Researcher: The starting design is a nanobody against an HPt domain-containing protein from Thiothrix.

Target: MSQITASLDTLVARFGVEETIQLLEYSQPFVRQWEQQLRDALLSGDWESAAHCAHKAISSVRLYGSPRLEALLYQVRDGDNITVIQHDLFEEFTTVNNMIAAWVAEHKDAA

Nanobody: QVQLVESGGGLVQAGGTLKLSCAASGSTSGFILMAWYRQAPGKQRELVASITRNDSTRYADSVKGRFTISKDNAENTLYLRMNSLKPEDTAVYYCKAIEWARGDLEEYWGQGTQVTVSS

Predicted structure:
Amino acid sequence: MSQITASLDTLVARFGVEETIQLLEYSQPFVRQWEQQLRDALLSGDWESAAHCAHKAISSVRLYGSPRLEALLYQVRDGDNITVIQHDLFEEFTTVNNMIAAWVAEHKDAA
Amino acid sequence: QVQLVESGGGLVQAGGTLKLSCAASGSTSGFILMAWYRQAPGKQRELVASITRNDSTRYADSVKGRFTISKDNAENTLYLRMNSLKPEDTAVYYCKAIEWARGDLEEYWGQGTQVTVSS
Repeated sequence: MSQITASLDTLVARFGVEETIQLLEYSQPFVRQWEQQLRDALLSGDWESAAHCAHKAISSVRLYGSPRLEALLYQVRDGDNITVIQHDLFEEFTTVNNMIAAWVAEHKDAA
Repeated sequence: QVQLVESGGGLVQAGGTLKLSCAASGSTSGFILMAWYRQAPGKQRELVASITRNDSTRYADSVKGRFTISKDNAENTLYLRMNSLKPEDTAVYYCKAIEWARGDLEEYWGQGTQVTVSS
């Protein structure tokens, strides 16, 4: 069982399936917006904007339950190893976004 | 301190209409989800309808087409308009709100308002 799956089970235990779906759906566009802004800032070398975007993304990403994504975002926020971690960062965003979207789609249809 | 206060409950005949209100105060970051729940005697509390800050709504199957959840953007007030009421809708109705606080989701509940639908 992945850490993301375990985190989703915890949310369902706290709020039920329907509210968990709504909370995730509410968060998805903000996560995607901050991810895109983060990508743009890193590509242009705007480290201050990158740190700001990483900081904003962290709280919504905690809802998704990926400690790896959180750790990568903390490094960007703190200005640590940014050049080295960029590939891993966006690879992890892709993985996590896909898992959350799949979970939401599956559970909306079962409701 | 977050406070949720329900009003608008009462006695109504089957087929009637009621509008519930939930006045909310004390949010620090803004509520991201608000909802109505109900609890009939001897039953578990159940979700009736919910609405997110960006106006996405969900309804229990038993109330779809009859109930409408809404909120006032300026007033921190949640509403439930209940049409075509049935005796099965008799319950205490509770307001719920969720916000981000201190790095976690926090949920808050009102004290409830009684809705009684007579046949």

Residues are numbered sequentially along each chain, with no antibody scheme. How does it sit?

Modeller: It lies against target helices. The structures and binding outcomes here are all computed, not measured. CDR1 covers the target's Glu19, Gln22, Leu23 and Tyr26, while CDR2 gathers around Gln22 and Tyr26. CDR3 reaches the target's Arg14, Phe15, Leu23, Ser59 and Leu63. The binder's Tyr37 hydrogen-bonds to target Glu19, and its Lys96 forms a salt bridge there. This design is our first baseline.

Researcher: What about Thr52 to His with Leu105 to Val?

Modeller: Thr52 in CDR2 rests on target Gln22. Leu105 in CDR3 packs against target Phe15, and its backbone hydrogen-bonds to target Arg14. The mutant ranks far worse, with no reliable pose. Histidine may crowd its site, or valine may be too short, but the effects can't be separated.

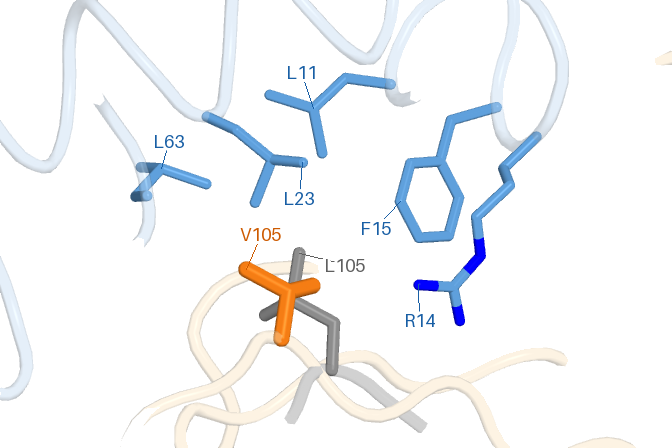
Leu105 to Val near target Arg14, Phe15 and Leu63, with the old side chain gray, the new one orange and target residues blue. Dashes in these pictures mark polar contacts in a single prediction; a bond that most other predictions lack is treated as absent in the text.

Researcher: And Arg53 to Asn with Arg58 to Val, in CDR2?

Modeller: Arg53 packs against and hydrogen-bonds to target Tyr26. Arg58 bridges target Glu18 and Glu25, touches Gln22 and lies near the like-charged Lys108. The ranking barely moves. Asn53 keeps both Tyr26 interactions, while Val58 retains only Gln22. Losing the repulsion may offset losing the salt bridges.

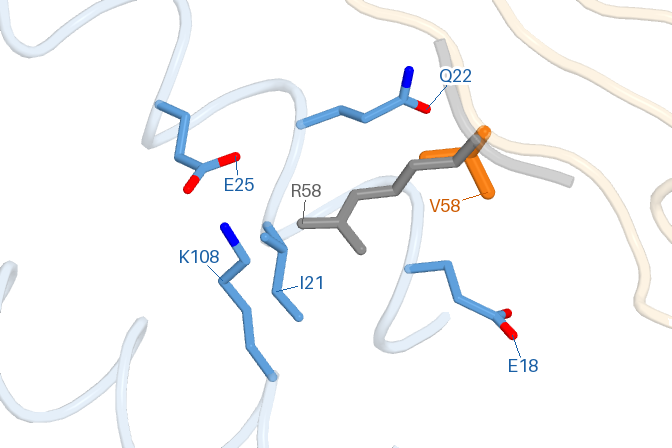
Arg58 to Val among target Glu18, Gln22, Glu25 and Lys108.

Researcher: Leu33 to Trp with Arg53 to Phe?

Modeller: Leu33 in CDR1 lies against target Glu19, Gln22 and Leu23, and Arg53 against Tyr26. This is a large predicted loss, and the complex has no dependable pose. Tryptophan may be too bulky for so central a site, though the phenylalanine could also contribute.

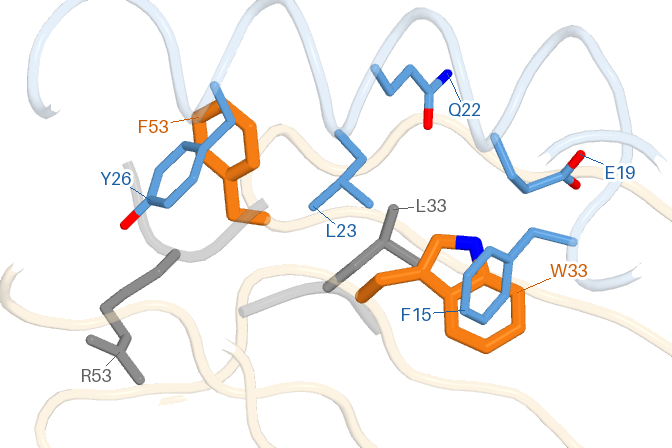
Leu33 to Trp and Arg53 to Phe near target Glu19, Gln22, Leu23 and Tyr26.

Researcher: Thr52 to Ala alone?

Modeller: Thr52 leans on target Gln22. The mutant performs about the same in silico. Alanine only grazes Gln22, while binder Arg58 gains packing on target Glu18 and binder Trp100 leaves target Leu63. Threonine's hydroxyl and methyl seem dispensable, so the baseline stays.

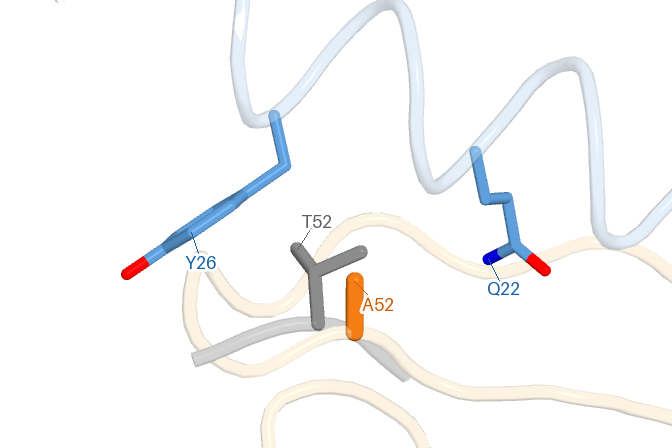
Thr52 to Ala beside target Gln22 and Tyr26.

Researcher: Arg53 to Ala?

Modeller: Arg53 supplies a hydrogen bond and packing at target Tyr26. The edit is expected to make little difference. Alanine loses the bond but still touches the ring, suggesting that neither the bond nor the charge matters much in this design.

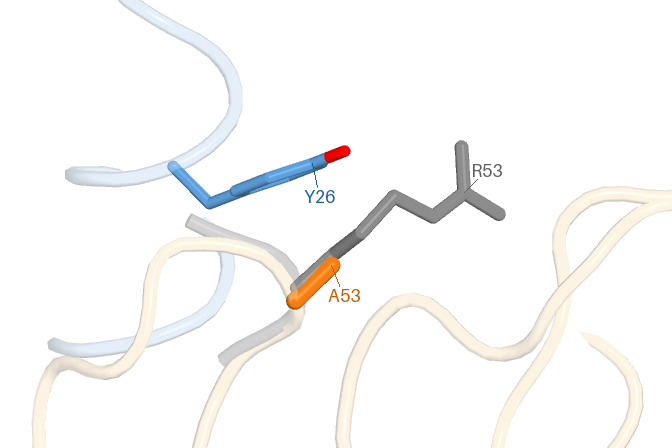
Arg53 to Ala beside target Tyr26.

Researcher: Ser56 to Asp with Thr57 to Ser?

Modeller: Both are in CDR2. Ser56 makes a backbone hydrogen bond to target Gln22, which Thr57 just brushes. The mutant outperforms in silico and becomes the baseline. Asp56 keeps the bond but sits near the like-charged target Glu25, and Ser57 has no lasting contact. Binder Arg58 loses its bridge to target Glu18, and binder Ile98 leaves target Leu23. These contacts don't explain the gain, and neither edit can claim it alone.

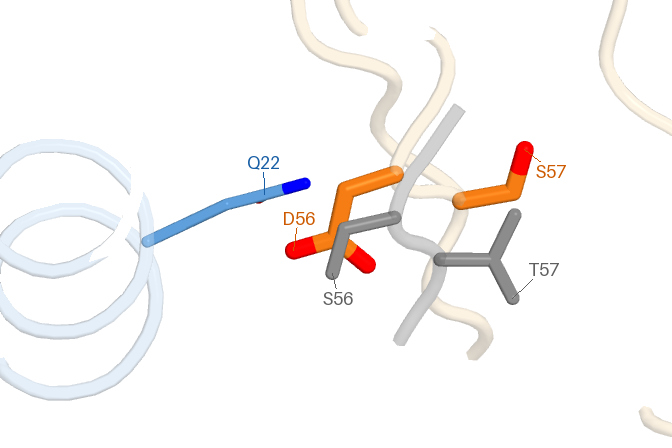
Ser56 to Asp and Thr57 to Ser near target Gln22.

Researcher: Arg53 to Ile with Gly103 to Ser?

Modeller: Arg53 now just packs on target Tyr26, and Gly103 in CDR3 skims target Arg62. The pair is expected to hurt badly. Yet Ile53 still meets Tyr26 and Ser103 packs against Arg62. Binder Asn54 loses Tyr26, while Arg58 and Ile98 regain their earlier contacts, along with Arg58's repulsion from target Lys108. Altered loop shape is a possible cause, but the contacts don't settle it.

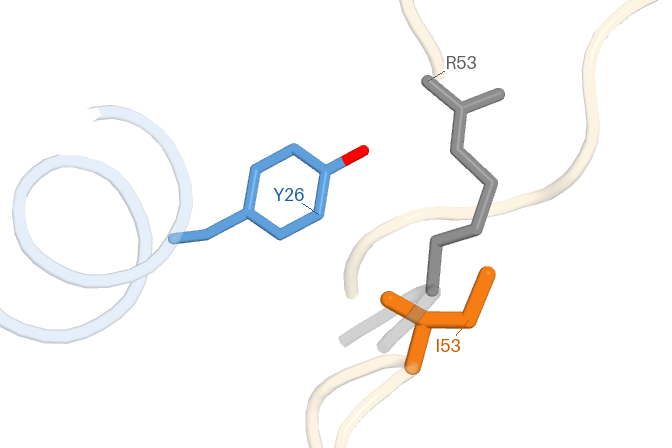
Arg53 to Ile next to target Tyr26.

Researcher: Ser50 to Asn with Asp56 to Thr?

Modeller: Both CDR2 residues hydrogen-bond to target Gln22, Asp56 through its backbone. The mutant underperforms severely in silico and finds no convincing pose. Asparagine may not fit serine's space, or branched threonine may disturb the loop.

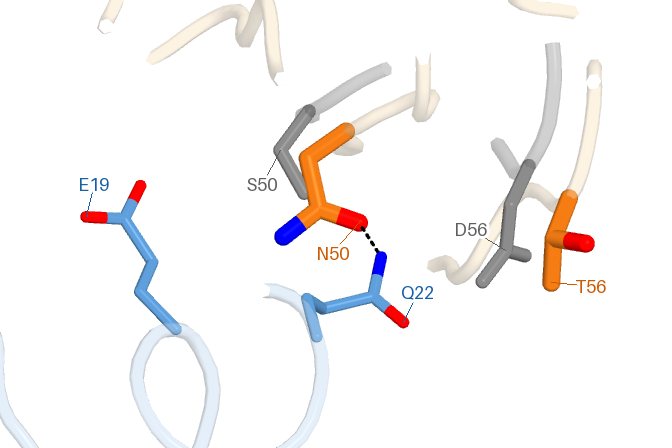
Ser50 to Asn and Asp56 to Thr near target Glu19 and Gln22.

Researcher: Asp56 to Tyr?

Modeller: Asp56 has that backbone bond to target Gln22 and an unfavorable neighbor in Glu25. The predicted loss is large. Tyrosine keeps the bond, removes the repulsion and packs on Gln22, and binder Ile98 regains target Leu23, so the contacts give no explanation. Since serine and aspartate both serve here, the loop may accommodate a big ring poorly.

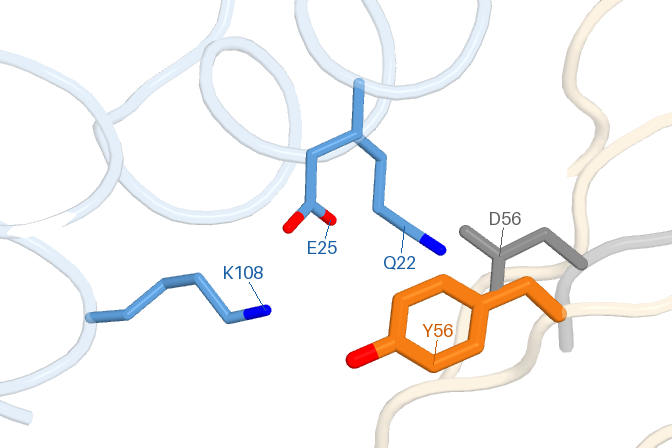
Asp56 to Tyr near target Gln22, Glu25 and Lys108.

Researcher: Asn54 to Asp?

Modeller: Asn54 in CDR2 rests against target Tyr26. This edit is expected to help, and it joins the baseline. Aspartate has nearly the same shape and keeps that packing, while binder Asp56 is no longer close to target Glu25. A small loop shift that eases the repulsion could account for the gain.

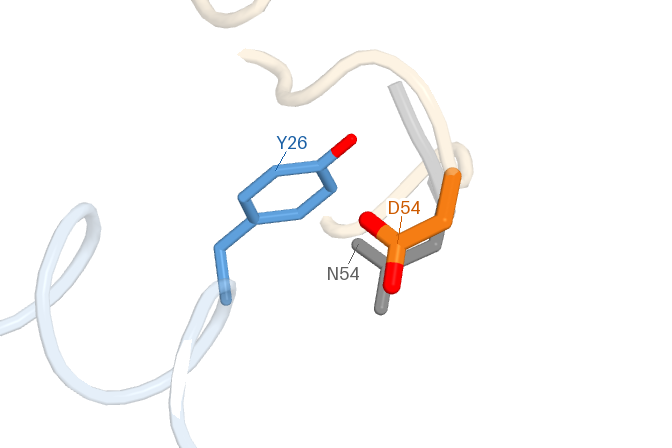
Asn54 to Asp against target Tyr26.

Researcher: Gly103 to Asn with Asp104 to Asn?

Modeller: In CDR3, Gly103 hardly reaches target Arg62, and Asp104 forms a salt bridge with target Arg14. The mutant ranks level with the baseline and isn't kept. Asn103 packs against and hydrogen-bonds to Arg62, while Asn104 has no consistent contact. One interaction may simply replace the other.

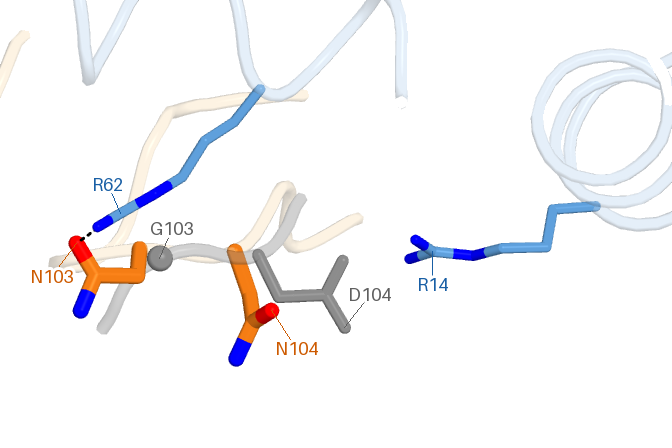
Gly103 to Asn and Asp104 to Asn near target Arg14 and Arg62.

Researcher: Thr52 to Ala with Trp100 to Ser?

Modeller: Thr52 now touches target Gln22 and Tyr26, and Trp100 in CDR3 lies on target Leu63. The result is a predicted gain, so both edits carry forward. Ala52 keeps Gln22, and Ser100 makes no stable contact. Binder Leu33 regains packing on target Glu19, while Asp104 loses its bridge to target Arg14. Smaller side chains may let the interface settle. Ala52 alone was neutral, but on a different baseline, so the credit stays shared.

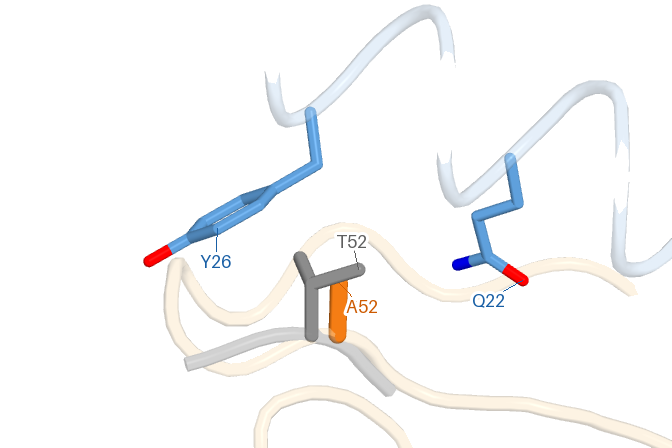
Thr52 to Ala near target Gln22 and Tyr26.

Researcher: Leu105 to Ile?

Modeller: Leu105 still packs on target Phe15 and bonds to Arg14 through its backbone. The mutant ranks worse, although isoleucine keeps both interactions and adds target Leu63. Branching next to the backbone may fit less comfortably. That would be consistent with the valine mutant, though it carried another edit.

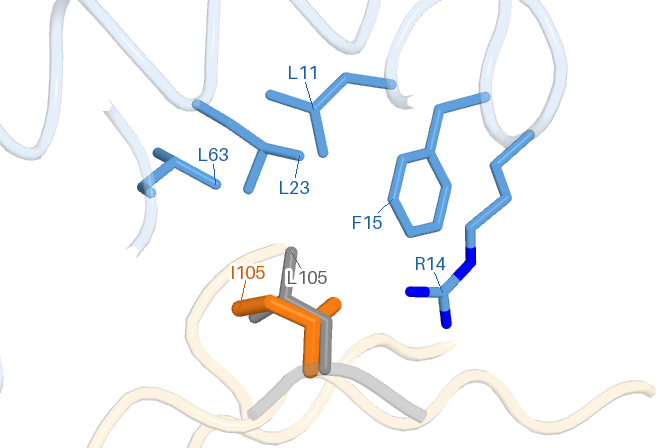
Leu105 to Ile among target Arg14, Phe15, Leu23 and Leu63.

Researcher: Leu33 to Ile with Ile98 to Gln?

Modeller: Leu33 touches target Glu19 and Gln22, and Ile98 in CDR3 touches target Phe15. The mutant underperforms by a wide margin in silico, without a trustworthy pose. A polar amide may suit Phe15 poorly, and changing leucine's shape may unsettle the center.

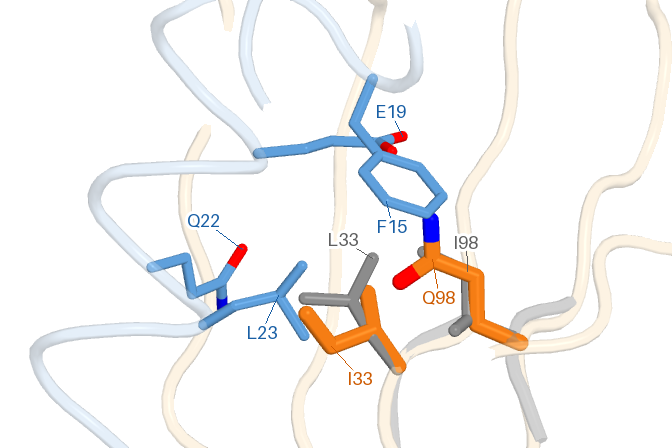
Leu33 to Ile and Ile98 to Gln, laid onto the baseline's pose near target Phe15, Glu19, Gln22 and Leu23.

Researcher: Ile51 to Thr with Arg53 to Ser?

Modeller: Ile51 in CDR2 makes glancing contact with target Gln22, and Arg53 lies on target Tyr26. Together the edits are expected to hurt greatly. Thr51 still grazes Gln22, but Ser53 and binder Asp54 both lose Tyr26, and Ala52 loses Gln22. Binder Asp56 nears target Glu25 again, though Arg58 recovers its bridge to target Glu18. CDR2 appears to loosen, perhaps because Ile51 normally supports it from inside.

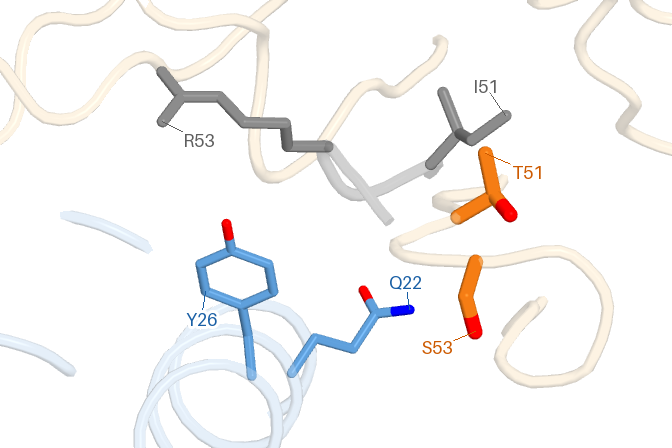
Ile51 to Thr and Arg53 to Ser near target Gln22 and Tyr26.

Researcher: Ile98 to Ala with Gly103 to Ser?

Modeller: Ile98 packs against target Phe15, while Gly103 lightly touches target Ser59 and Arg62. The mutant ranks much worse. Ala98 scarcely reaches Phe15, and Ser103 only brushes Arg62. Lost hydrophobic packing is a plausible cause, but Ser103 also appeared in an earlier heavy loss and may share the blame.

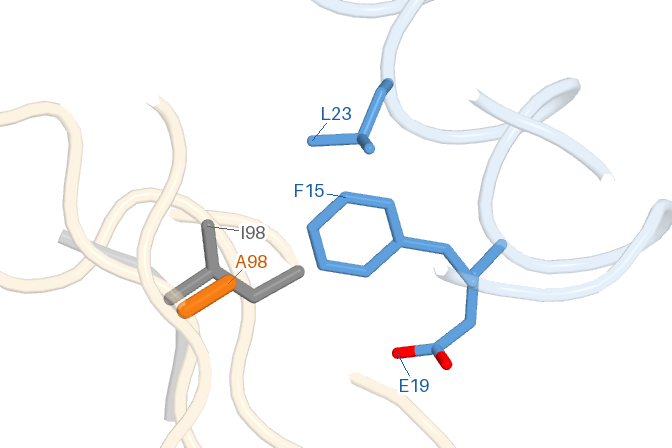
Ile98 to Ala near target Phe15, Glu19 and Leu23.

Researcher: Arg53 to Gly with Asp56 to Asn?

Modeller: Arg53 covers target Tyr26, and Asp56 holds target Gln22 by its backbone. A steep loss is predicted. Asn56 keeps the bond, but Gly53 barely meets Tyr26 and binder Ala52 loses Gln22. Added salt bridges, from binder Arg58 to target Glu18 and binder Glu107 to target Arg14, don't compensate. Glycine may make CDR2 too flexible, though Asn56 could matter too.

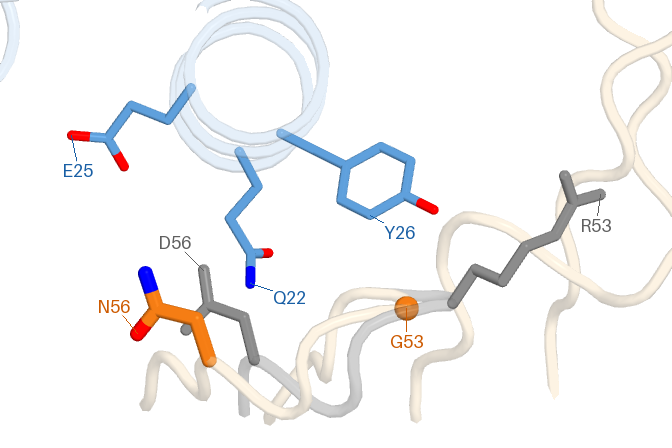
Arg53 to Gly and Asp56 to Asn near target Gln22, Glu25 and Tyr26.

Researcher: Which design is best overall?

Modeller: The one carrying Thr52 to Ala, Asn54 to Asp, Ser56 to Asp, Thr57 to Ser and Trp100 to Ser. It ranks far better than the start, with a confidently predicted interface.

Final design: QVQLVESGGGLVQAGGTLKLSCAASGSTSGFILMAWYRQAPGKQRELVASIARDDDSRYADSVKGRFTISKDNAENTLYLRMNSLKPEDTAVYYCKAIESARGDLEEYWGQGTQVTVSS

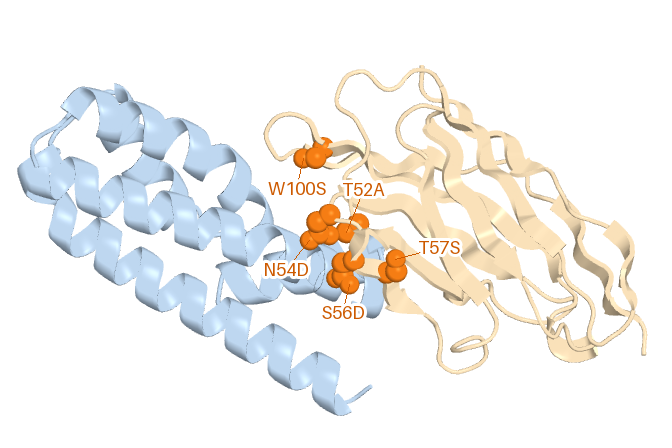
The final complex, with the target pale blue, the binder pale orange and side chains that differ from the start as orange spheres.

Researcher: What does this target want from a binder?

Modeller: The predictions favor hydrophobic packing on target Phe15 from Ile98 and Leu105, with leucine preferred to isoleucine at 105. They retain Ile32 on target Leu23, and Leu33 on target Glu19 and Gln22. Binder Tyr37 and Lys96 give Glu19 a hydrogen bond and a positive partner, though neither was varied.

Around target Gln22, they favor compact side chains: Ser50, Ala52 and Asp56, with hydrogen bonds from Ser50 and the backbone of Asp56. Target Tyr26 is covered by binder positions 53 and 54, with aspartate preferred at 54. In CDR3, the backbones of Arg102 and Leu105 bond to target Arg62 and Arg14 respectively, and position 100 needs no large ring.

The predictions argue against tyrosine at 56 and, less firmly because the edits were paired, against bulk at 33, 50 or 52, a small or polar residue at 98, and serine at 103. Extra contacts and peripheral salt bridges are no guarantee of a predicted gain, so preserving the fit around target Phe15, Glu19, Gln22 and Tyr26 looks the safer priority.